Researcher: The binder, an antibody Fv, covers a mostly helical surface with acidic and hydrophobic patches on a PqqD family protein from Enterocloster aldenensis.

The target sequence is: MCDILEKERAEGKAEGKAEGMAEGIAAFILDNLEEHKTEEQILAKLVKRFSLSREEAGKYLAEYVPKD

The starting design is: VH: QVQLQESGPGLVKPSETLSLTCTVSGGSGSIRLHYWGWIRQPPGKGLEWIGSIIGRSLTSYNPSLKSRVTISVDTSKNQFSLKMNSMTAADTAVYYCARGKRQPSPTPPPRRSYAFDYWGQGTLVTVSS VL: QSALTQPPSVSGAPGQRVAISCTGSSANIGAGYPVHWYQQLPRTAPKLLIYGNSKRPSGVPDRFSGSQSGTSASLVITGLQPEDEADYFCQSYDGSLRASVFGTGTKVTVL

Structure prediction before any mutation:
């Protein structure tokens, strides 16, 4: 009874935190692109600021970098 | 000056799927560089956030609607879309598309409330049996 | 039971000051999520009036101001004018609902 509700609350919290992290990373990337930072500069900042691997940072960045 | 315009059917039968498109024009850059949302307003009532998309694929949805809503982007047409299945009379509303205003340089923890600074004119969708 | 509650209506004569409250909770305004305000004239789309609690977009007169304290926010209109007659909505994010939320709305009537 209580265990089921606690598990559902914990899962809801984890989902909310992951959503907030993704939105924070998106905002960070878009702010840096608007400031004309290079992809390499942004990748370096993502790895350091958000404790991401370079591969993870690259995946986030690819969602926002225009393809021309 | 960014302009947004909703398009799609004004009449939908119960249980069918609503499909709306927002066309973005004006001085904006690529649609994948911005925040986009869908908001609705039942006649004579208040505003309800349906969902948002950031860039091409980062979606968030109102949990009360999540099971039947999909938001997507078509970057080649500078458009984003709303699909909502299983429509009922309670879904009769004016549907707005809008652009989200990004907050300056976020700091941890992330700030998740963004404003909508440009709105389409709205399109009335009536669900009629 | 709405996450953000506003009075249904307020009124004032031209030139007066009116204030619109937006009452939230520790899950939204009280958690530090910014408050935004929209003006909706009859049969038109909402227009952003205040963002980030107190900032005015370009073109919004300085007689409109916003503030936030604790779990609530306030929109103040000074020097009330006939064109201010509209519906006003606050907006924030609610961490418990995991949703962007709009207030219940306030109709401002100019007497």
């Amino acid at each position: 009874m209580c265990d089921i509700l606690e598990k559902e609350r914990a899962e809801g919290k984890a989902e909310g935190k992951a959503e907030g992290m993704a939105e924070g990373i998106a905002a960070f990337i878009l702010d840096n692109l608007e400031e004309h930072k290079t992809e390499e500069q942004i990748l370096a900042k993502l790895v350091k600021r958000f404790s991401l691997s370079r591969e993870e940072a690259g995946k986030y960045l690819a969602e926002y970098v225009p393809k021309d | 000056q960014v302009q947004l315009q909703e398009s799609g059917p004004g009449l939908v039968k119960p249980s069918e799927t609503l499909s709306l498109t927002c066309t973005v024009s004006g001085g904006s850059g690529s649609i994948r560089l911005h925040y986009w949302g869908w908001i609705r307003q039942p006649p004579g009532k208040g505003l309800e956030w349906i969902g948002s998309i950031i860039g091409r694929s980062l979606t968030s949805y109102n949990p009360s609607l999540k099971s039947r809503v999909t938001i997507s982007v078509d970057t080649s047409k500078n458009q984003f879309s709303l699909k909502m299945n299983s429509m009922t009379a309670a879904d009769t509303a004016v549907y707005y598309c809008a652009r989200g205003k990004r907050q300056p340089s976020p700091t941890p923890p992330p700030r998740r409330s963004y404003a909508f600074d440009y709105w389409g004119q709205g399109t009335l969708v009536t669900v009629s049996s | 039971q709405s996450a953000l509650t506003q009075p249904p209506s307020v009124s004032g004569a031209p030139g007066q000051r009116v204030a619109i409250s937006c009452t939230g909770s520790s899950a939204n305004i009280g958690a530090g999520y910014p408050v935004h305000w929209y003006q909706q004239l009859p049969r038109t789309a909402p227009k952003l009036l205040i963002y980030g609690n107190s900032k005015r977009p370009s073109g919004v007169p300085d007689r409109f101001s916003g503030s936030q304290s604790g779990t609530s926010a306030s929109l103040v209109i000074t020097g009330l004018q006939p064109e201010d007659e509209a519906d006003y909505f606050c907006q924030s994010y609610d961490g418990s609902l995991r949703a962007s939320v709009f207030g219940t709305g306030t109709k401002v009537t100019v007497l």

How should I read the results?

Modeller: Every structure and binding verdict here is computed, not measured. Numbering runs sequentially along each chain, and each mutant is built on and compared with the best design so far.

Researcher: What do heavy-chain p.Arg32Tyr, p.Ile54Phe and p.Pro110Ile do?

Modeller: They are predicted to weaken binding. Originally, heavy-chain Arg32 in CDR-H1 hydrogen-bonds to the target's Val65 backbone, Ile54 in CDR-H2 rests against target Tyr64, and Pro110 in CDR-H3 grazes target Gly20 and Gly24. The mutant has no reliable placement, so the cause is unclear.

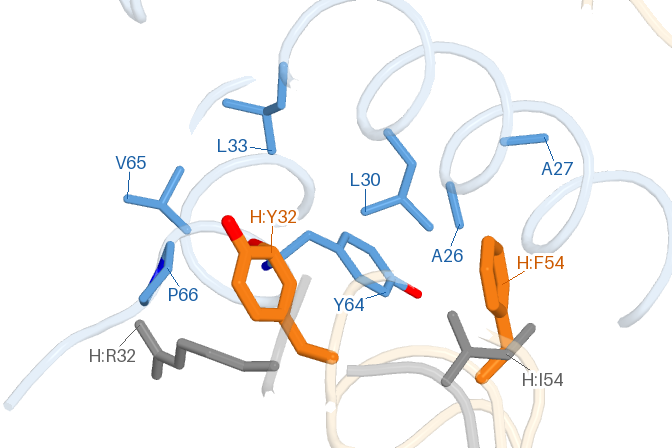
Heavy-chain p.Arg32Tyr and p.Ile54Phe near target Leu30, Tyr64 and Val65, with old side chains gray, new ones orange and target residues blue. The close-ups each come from a single predicted structure, whose polar contacts are dashed; the text counts only contacts that most of the models share.

Researcher: And heavy-chain p.Leu58Asn, p.Arg102Ile and p.Ser105Asp?

Modeller: This set is predicted to be harmful, and its docking is uncertain. In the starting design, heavy-chain Leu58 lies against target Ala22 and Glu23, Arg102 forms salt bridges with target Asp31 and Glu34, and Ser105 hydrogen-bonds through its backbone to that aspartate. Removing positive charge and adding negative charge probably suits this acidic patch poorly.

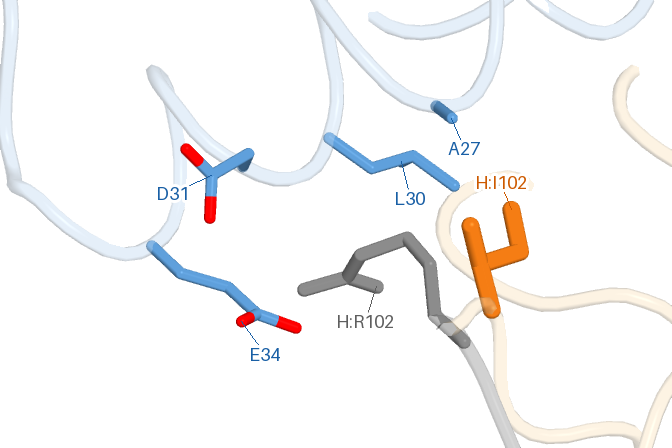
Heavy-chain p.Arg102Ile with target Ala27, Leu30, Asp31 and Glu34.

Researcher: How about heavy-chain p.Ile54Phe, p.Thr107Asp and p.Pro108Tyr?

Modeller: Binding is predicted to weaken. Besides enlarging the side chain beside target Tyr64, these alter CDR-H3 where Thr107 brushes target Arg49 and Pro108 leans on it. Without a dependable model of the complex, no single mutation can be blamed.

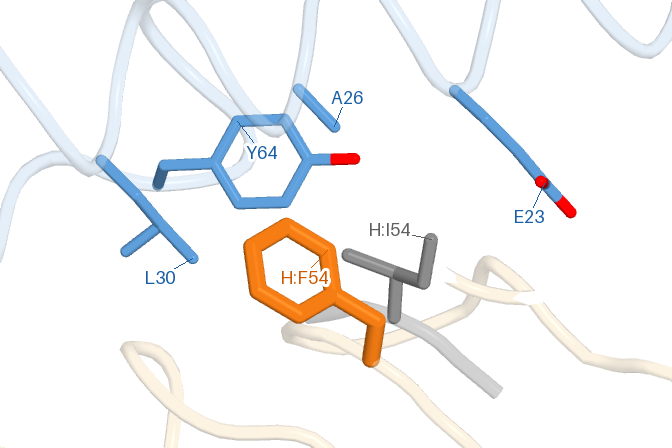
Heavy-chain p.Ile54Phe with target Glu23, Ala26, Leu30 and Tyr64.

Researcher: What about heavy-chain p.Leu58Ile, p.Ser60Tyr and p.Pro110Glu?

Modeller: They are predicted to be harmful, leaving the binding geometry unresolved. Heavy-chain Ser60 has no stable contact to lose. Isoleucine may fit target Ala22 and Glu23 less well than leucine, or the new glutamate may be repelled by the acidic helix.

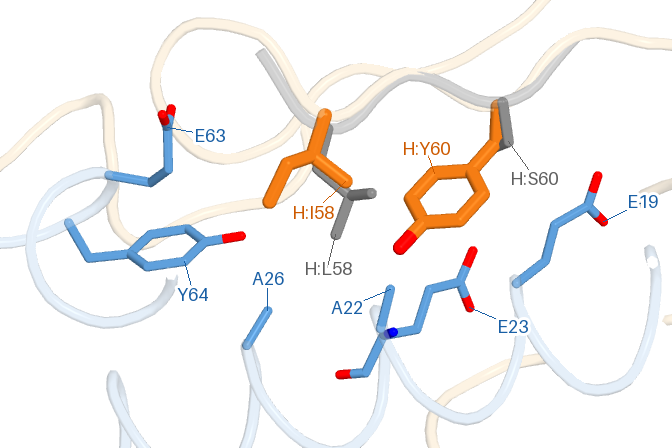
Heavy-chain p.Leu58Ile and p.Ser60Tyr, overlaid on the earlier complex, near target Ala22, Glu23 and Tyr64.

Researcher: What does heavy-chain p.Arg112Gln do alone?

Modeller: It is predicted to weaken binding. This CDR-H3 arginine pairs with target Glu19 and Glu23 and hydrogen-bonds to the target's Gly16 backbone. Neutral glutamine cannot form salt bridges, which may be why the mutant finds no convincing position.

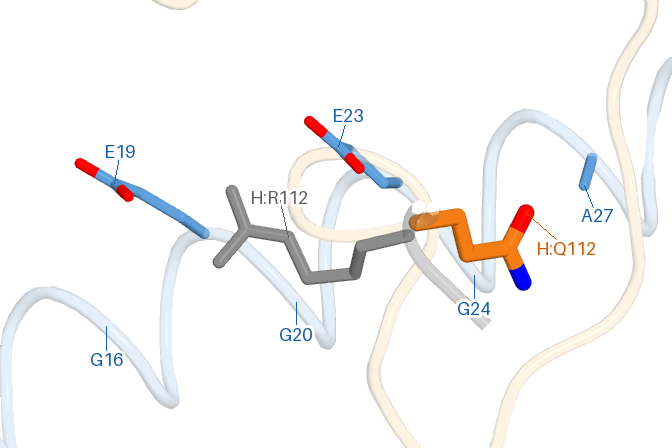
Heavy-chain p.Arg112Gln, overlaid on the earlier complex, with target Gly16, Glu19 and Glu23.

Researcher: And heavy-chain p.Arg32Phe, p.Ser105Arg and p.Arg111Tyr?

Modeller: Together they are predicted to be helpful, and all carry forward. Heavy-chain Phe32 trades a backbone hydrogen bond for packing against target Tyr64, Val65 and Pro66, a largely nonpolar surface suited to its ring. Heavy-chain Arg56 gains hydrogen bonds to the target's Glu63 and Val65 backbone. The binder's Arg105 only grazes target Asp31, and position 111 still lacks a lasting contact. The credit cannot be divided.

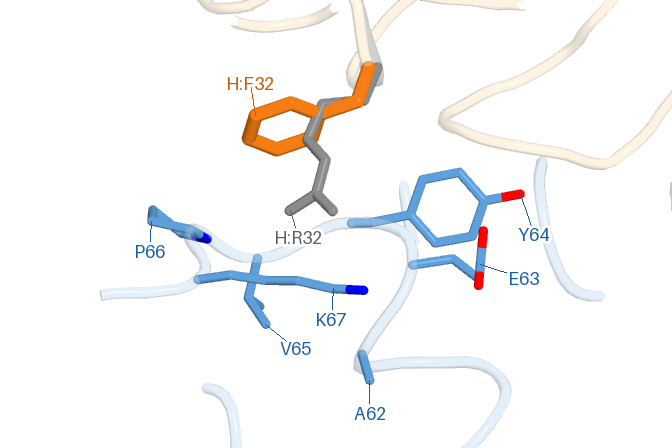
Heavy-chain p.Arg32Phe with target Tyr64, Val65 and Pro66.

Researcher: What of heavy-chain p.Tyr35Ile, p.Leu58Asp and p.Pro108Glu?

Modeller: These are predicted to be very harmful, with no trustworthy complex. They replace the tyrosine resting on target Leu30 and put a carboxylate where leucine meets target Glu23, plausibly costing packing and adding repulsion. Heavy-chain Pro108 has no persistent contact by now.

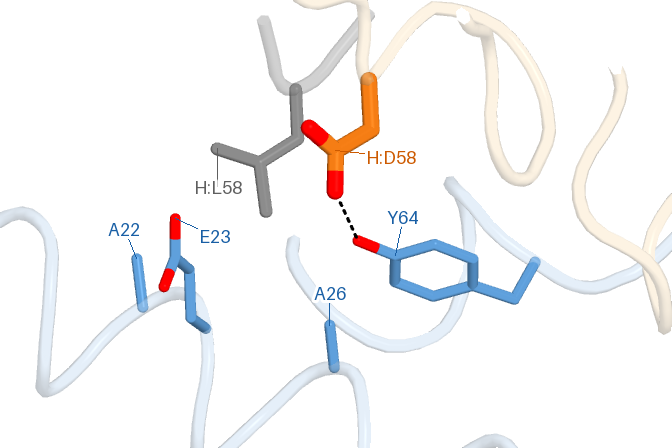
Heavy-chain p.Leu58Asp with target Ala22, Glu23, Ala26 and Tyr64.

Researcher: How does heavy-chain p.Ile54Leu fare?

Modeller: It is predicted to weaken binding. Leucine keeps the contact with target Tyr64 and also reaches target Leu30, but heavy-chain Tyr35 loses its hold on that residue, and heavy-chain Arg56 rearranges its contacts. Branching farther from the backbone may disturb the neighbours.

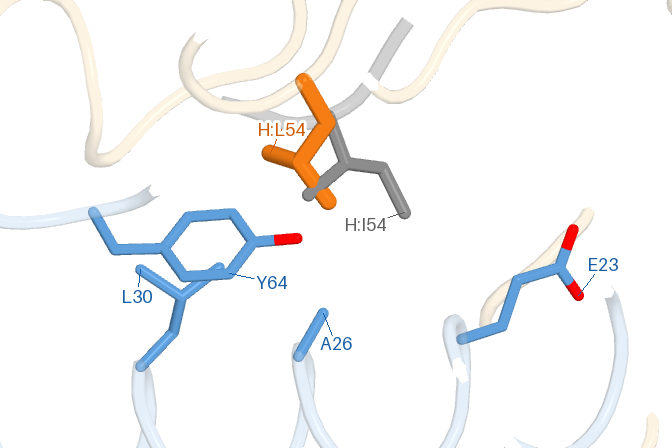
Heavy-chain p.Ile54Leu with target Glu23, Ala26, Leu30 and Tyr64.

Researcher: And heavy-chain p.Phe32Tyr, p.Tyr35Pro and p.Arg112Tyr?

Modeller: Binding is predicted to weaken sharply, and the placement becomes unreliable. The set adds a hydroxyl to the ring beside target Val65, removes the ring on target Leu30, and gives up the salt bridge to target Glu23. Any of these could matter.

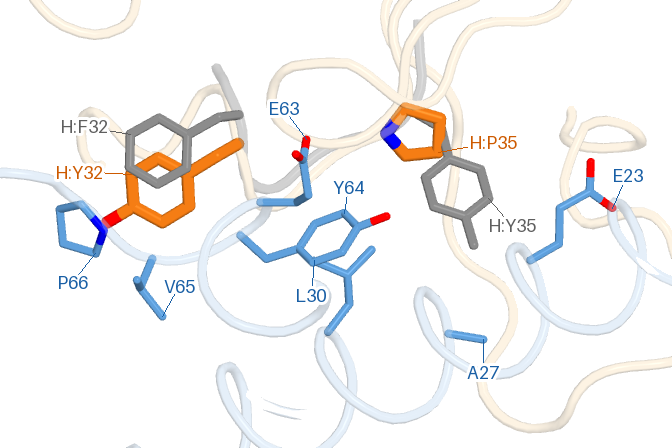
Heavy-chain p.Phe32Tyr and p.Tyr35Pro near target Leu30, Tyr64, Val65 and Pro66.

Researcher: What about heavy-chain p.Leu58Thr?

Modeller: It is predicted to be harmful. Threonine hydrogen-bonds to target Glu63 instead of packing against target Ala22 and Glu23, while heavy-chain Leu33 and Tyr35 both lose target Leu30. The new polar contacts apparently do not repay the packing that leucine's shape supports.

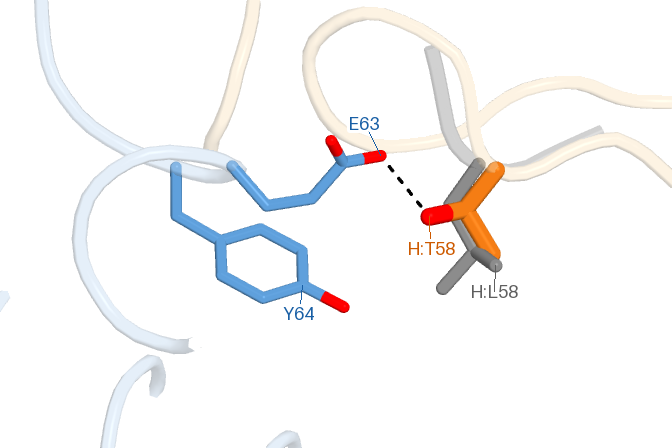
Heavy-chain p.Leu58Thr, with the earlier binder overlaid on the new complex, beside target Glu63 and Tyr64.

Researcher: And heavy-chain p.Leu33Arg?

Modeller: This mutation is predicted to strengthen binding and joins the best design so far. Like leucine, the CDR-H1 arginine packs against target Leu30, but it also reaches the target's own Leu33 and hydrogen-bonds to the target's Tyr64 backbone. Its long aliphatic stem and polar tip seem to serve both needs.

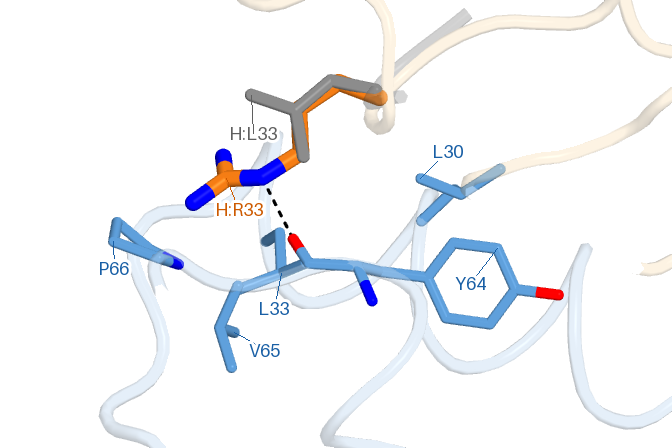
Heavy-chain p.Leu33Arg with target Leu30, Leu33 and Tyr64.

Researcher: What happens with heavy-chain p.Pro106Gly?

Modeller: It is predicted to be strongly harmful, although neither residue holds a steady target contact here. Heavy-chain Tyr35 loses target Leu30, while heavy-chain Lys66 gains a salt bridge to target Glu19. Local contacts do not explain the drop; proline may brace CDR-H3 where glycine lets it flex.

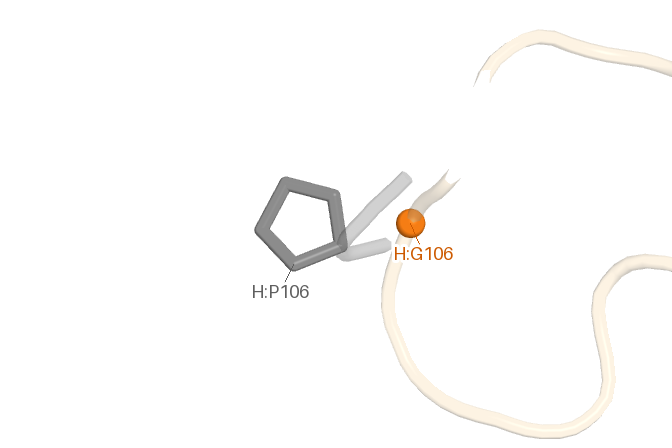
Heavy-chain p.Pro106Gly, with no target residue close enough to draw.

Researcher: How about heavy-chain p.Ser57Arg, p.Pro104Lys and p.Pro110Asn?

Modeller: They are predicted to be helpful and are all kept. In CDR-H2, Arg57 replaces serine's hydrogen bonds to target Glu63 with packing and a salt bridge. In CDR-H3, Lys104 now skims target Asp31, Pro106 settles against it, and Asn110 makes no stable contact. Complementary charge is a plausible reason, though no mutation is isolated.

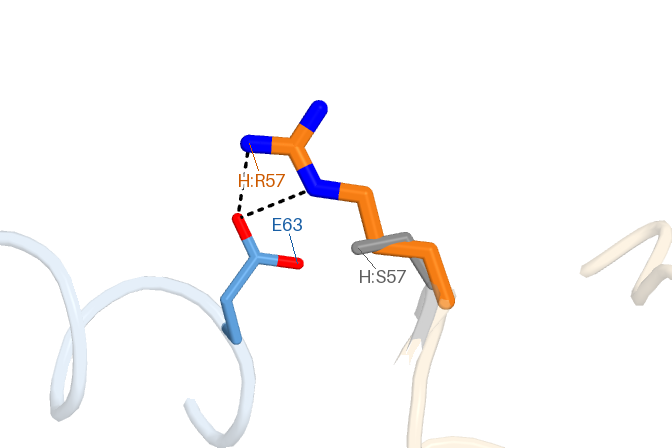
Heavy-chain p.Ser57Arg with target Glu63.

Researcher: And heavy-chain p.Arg56Ser?

Modeller: It is predicted to weaken binding greatly. Despite lying near the target's positive Lys67, the arginine packs against that residue and target Glu63 and hydrogen-bonds to the target's Glu63 and Val65 backbone. Serine scarcely reaches the glutamate, and heavy-chain Phe32, Arg33 and Arg102 also shed contacts, suggesting that Arg56 anchors the wider interface.

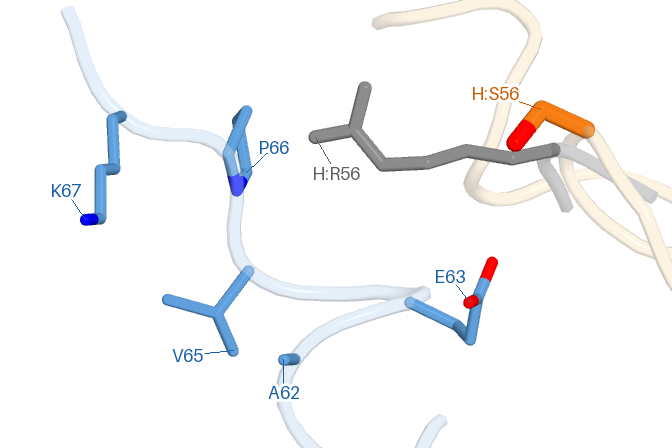
Heavy-chain p.Arg56Ser with target Glu63, Val65 and Lys67.

Researcher: What about heavy-chain p.Arg33Met and p.Tyr111Glu with light-chain p.Arg98Glu?

Modeller: The combination is predicted to be very harmful. Methionine keeps only target Leu33. Heavy-chain Tyr111 by now lies along target Gly20, Glu23, Gly24 and Ala27, hydrogen-bonding to the Gly20 backbone; glutamate loses that bond and covers less. In CDR-L3, salt bridges to target Glu15 and Glu19 give way to a like charge beside Glu19. Each could contribute.

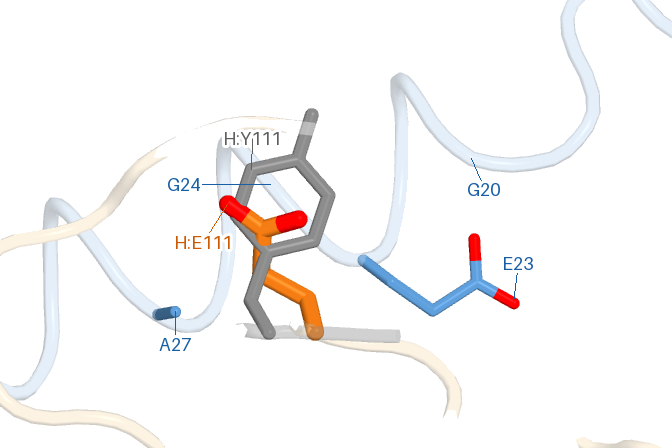
Heavy-chain p.Tyr111Glu with target Gly20, Glu23, Gly24 and Ala27.

Researcher: And heavy-chain p.Tyr35Ser, p.Arg56Phe and p.Tyr111Trp?

Modeller: Binding is predicted to weaken severely, with no credible docking. Serine is probably too short to reach target Leu30, phenylalanine cannot make arginine's side-chain hydrogen bonds, and tryptophan lacks tyrosine's hydroxyl. Their effects cannot be separated.

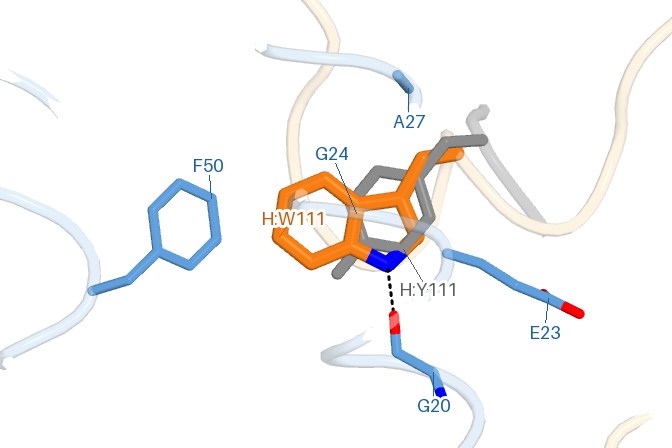
Heavy-chain p.Tyr111Trp with target Gly20, Gly24, Ala27 and Phe50.

Researcher: What do heavy-chain p.Ile54Val, p.Lys104Arg and p.Tyr111Trp do?

Modeller: They are predicted to be harmless but bring no clear gain, so they are not kept. Valine, like isoleucine here, touches the target only lightly. Tryptophan still covers target Glu23, Gly24 and Ala27 but loses target Gly20. Heavy-chain Arg104 gains salt bridges to target Asp31 and Glu35, while heavy-chain Arg102 loses target Asp31 and Arg112 its bridge to target Glu19. Gains and losses may cancel.

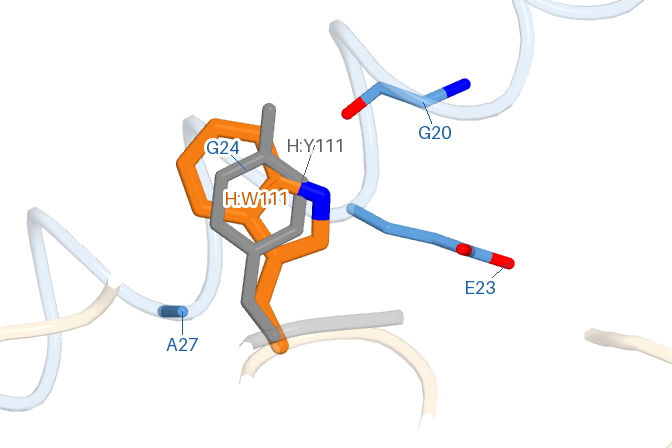
Heavy-chain p.Tyr111Trp with target Gly20, Glu23, Gly24 and Ala27.

Researcher: Which design is best overall?

Modeller: The one carrying heavy-chain p.Arg32Phe, p.Leu33Arg, p.Ser57Arg, p.Pro104Lys, p.Ser105Arg, p.Pro110Asn and p.Arg111Tyr. It is predicted to bind far more strongly than the start, with a confidently modelled interface.

Its sequence is: VH: QVQLQESGPGLVKPSETLSLTCTVSGGSGSIFRHYWGWIRQPPGKGLEWIGSIIGRRLTSYNPSLKSRVTISVDTSKNQFSLKMNSMTAADTAVYYCARGKRQKRPTPPNYRSYAFDYWGQGTLVTVSS VL: QSALTQPPSVSGAPGQRVAISCTGSSANIGAGYPVHWYQQLPRTAPKLLIYGNSKRPSGVPDRFSGSQSGTSASLVITGLQPEDEADYFCQSYDGSLRASVFGTGTKVTVL

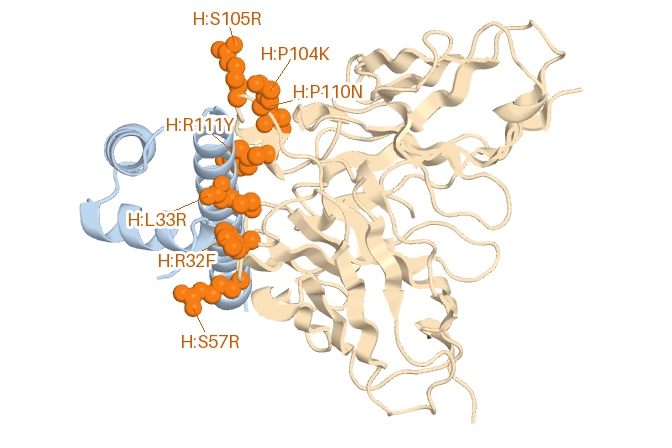
The final complex, with the target pale blue, the binder pale orange and side chains that differ from the start as orange spheres.

Researcher: So what does this target want from a binder?

Modeller: The predictions favor arginines facing its acidic residues: heavy-chain Arg112 and light-chain Arg98 across target Glu15, Glu19 and Glu23, heavy-chain Arg102 at target Asp31 and Glu34, and heavy-chain Arg57 at target Glu63. They also favor long hydrogen-bond donors, heavy-chain Arg33 and Arg56, reaching the target backbone from Glu63 to Val65.

For packing, the preferred heavy chain has Phe32 against target Tyr64 to Pro66, Tyr35 on target Leu30, Leu58 on target Ala22 and Glu23, and an aromatic ring at 111, where target glycines leave room. Single mutants argue against leucine at heavy-chain 54, serine at 56, threonine at 58, glycine at 106 and glutamine at 112. Combined mutants suggest, less directly, avoiding new acidic side chains against this already acidic surface.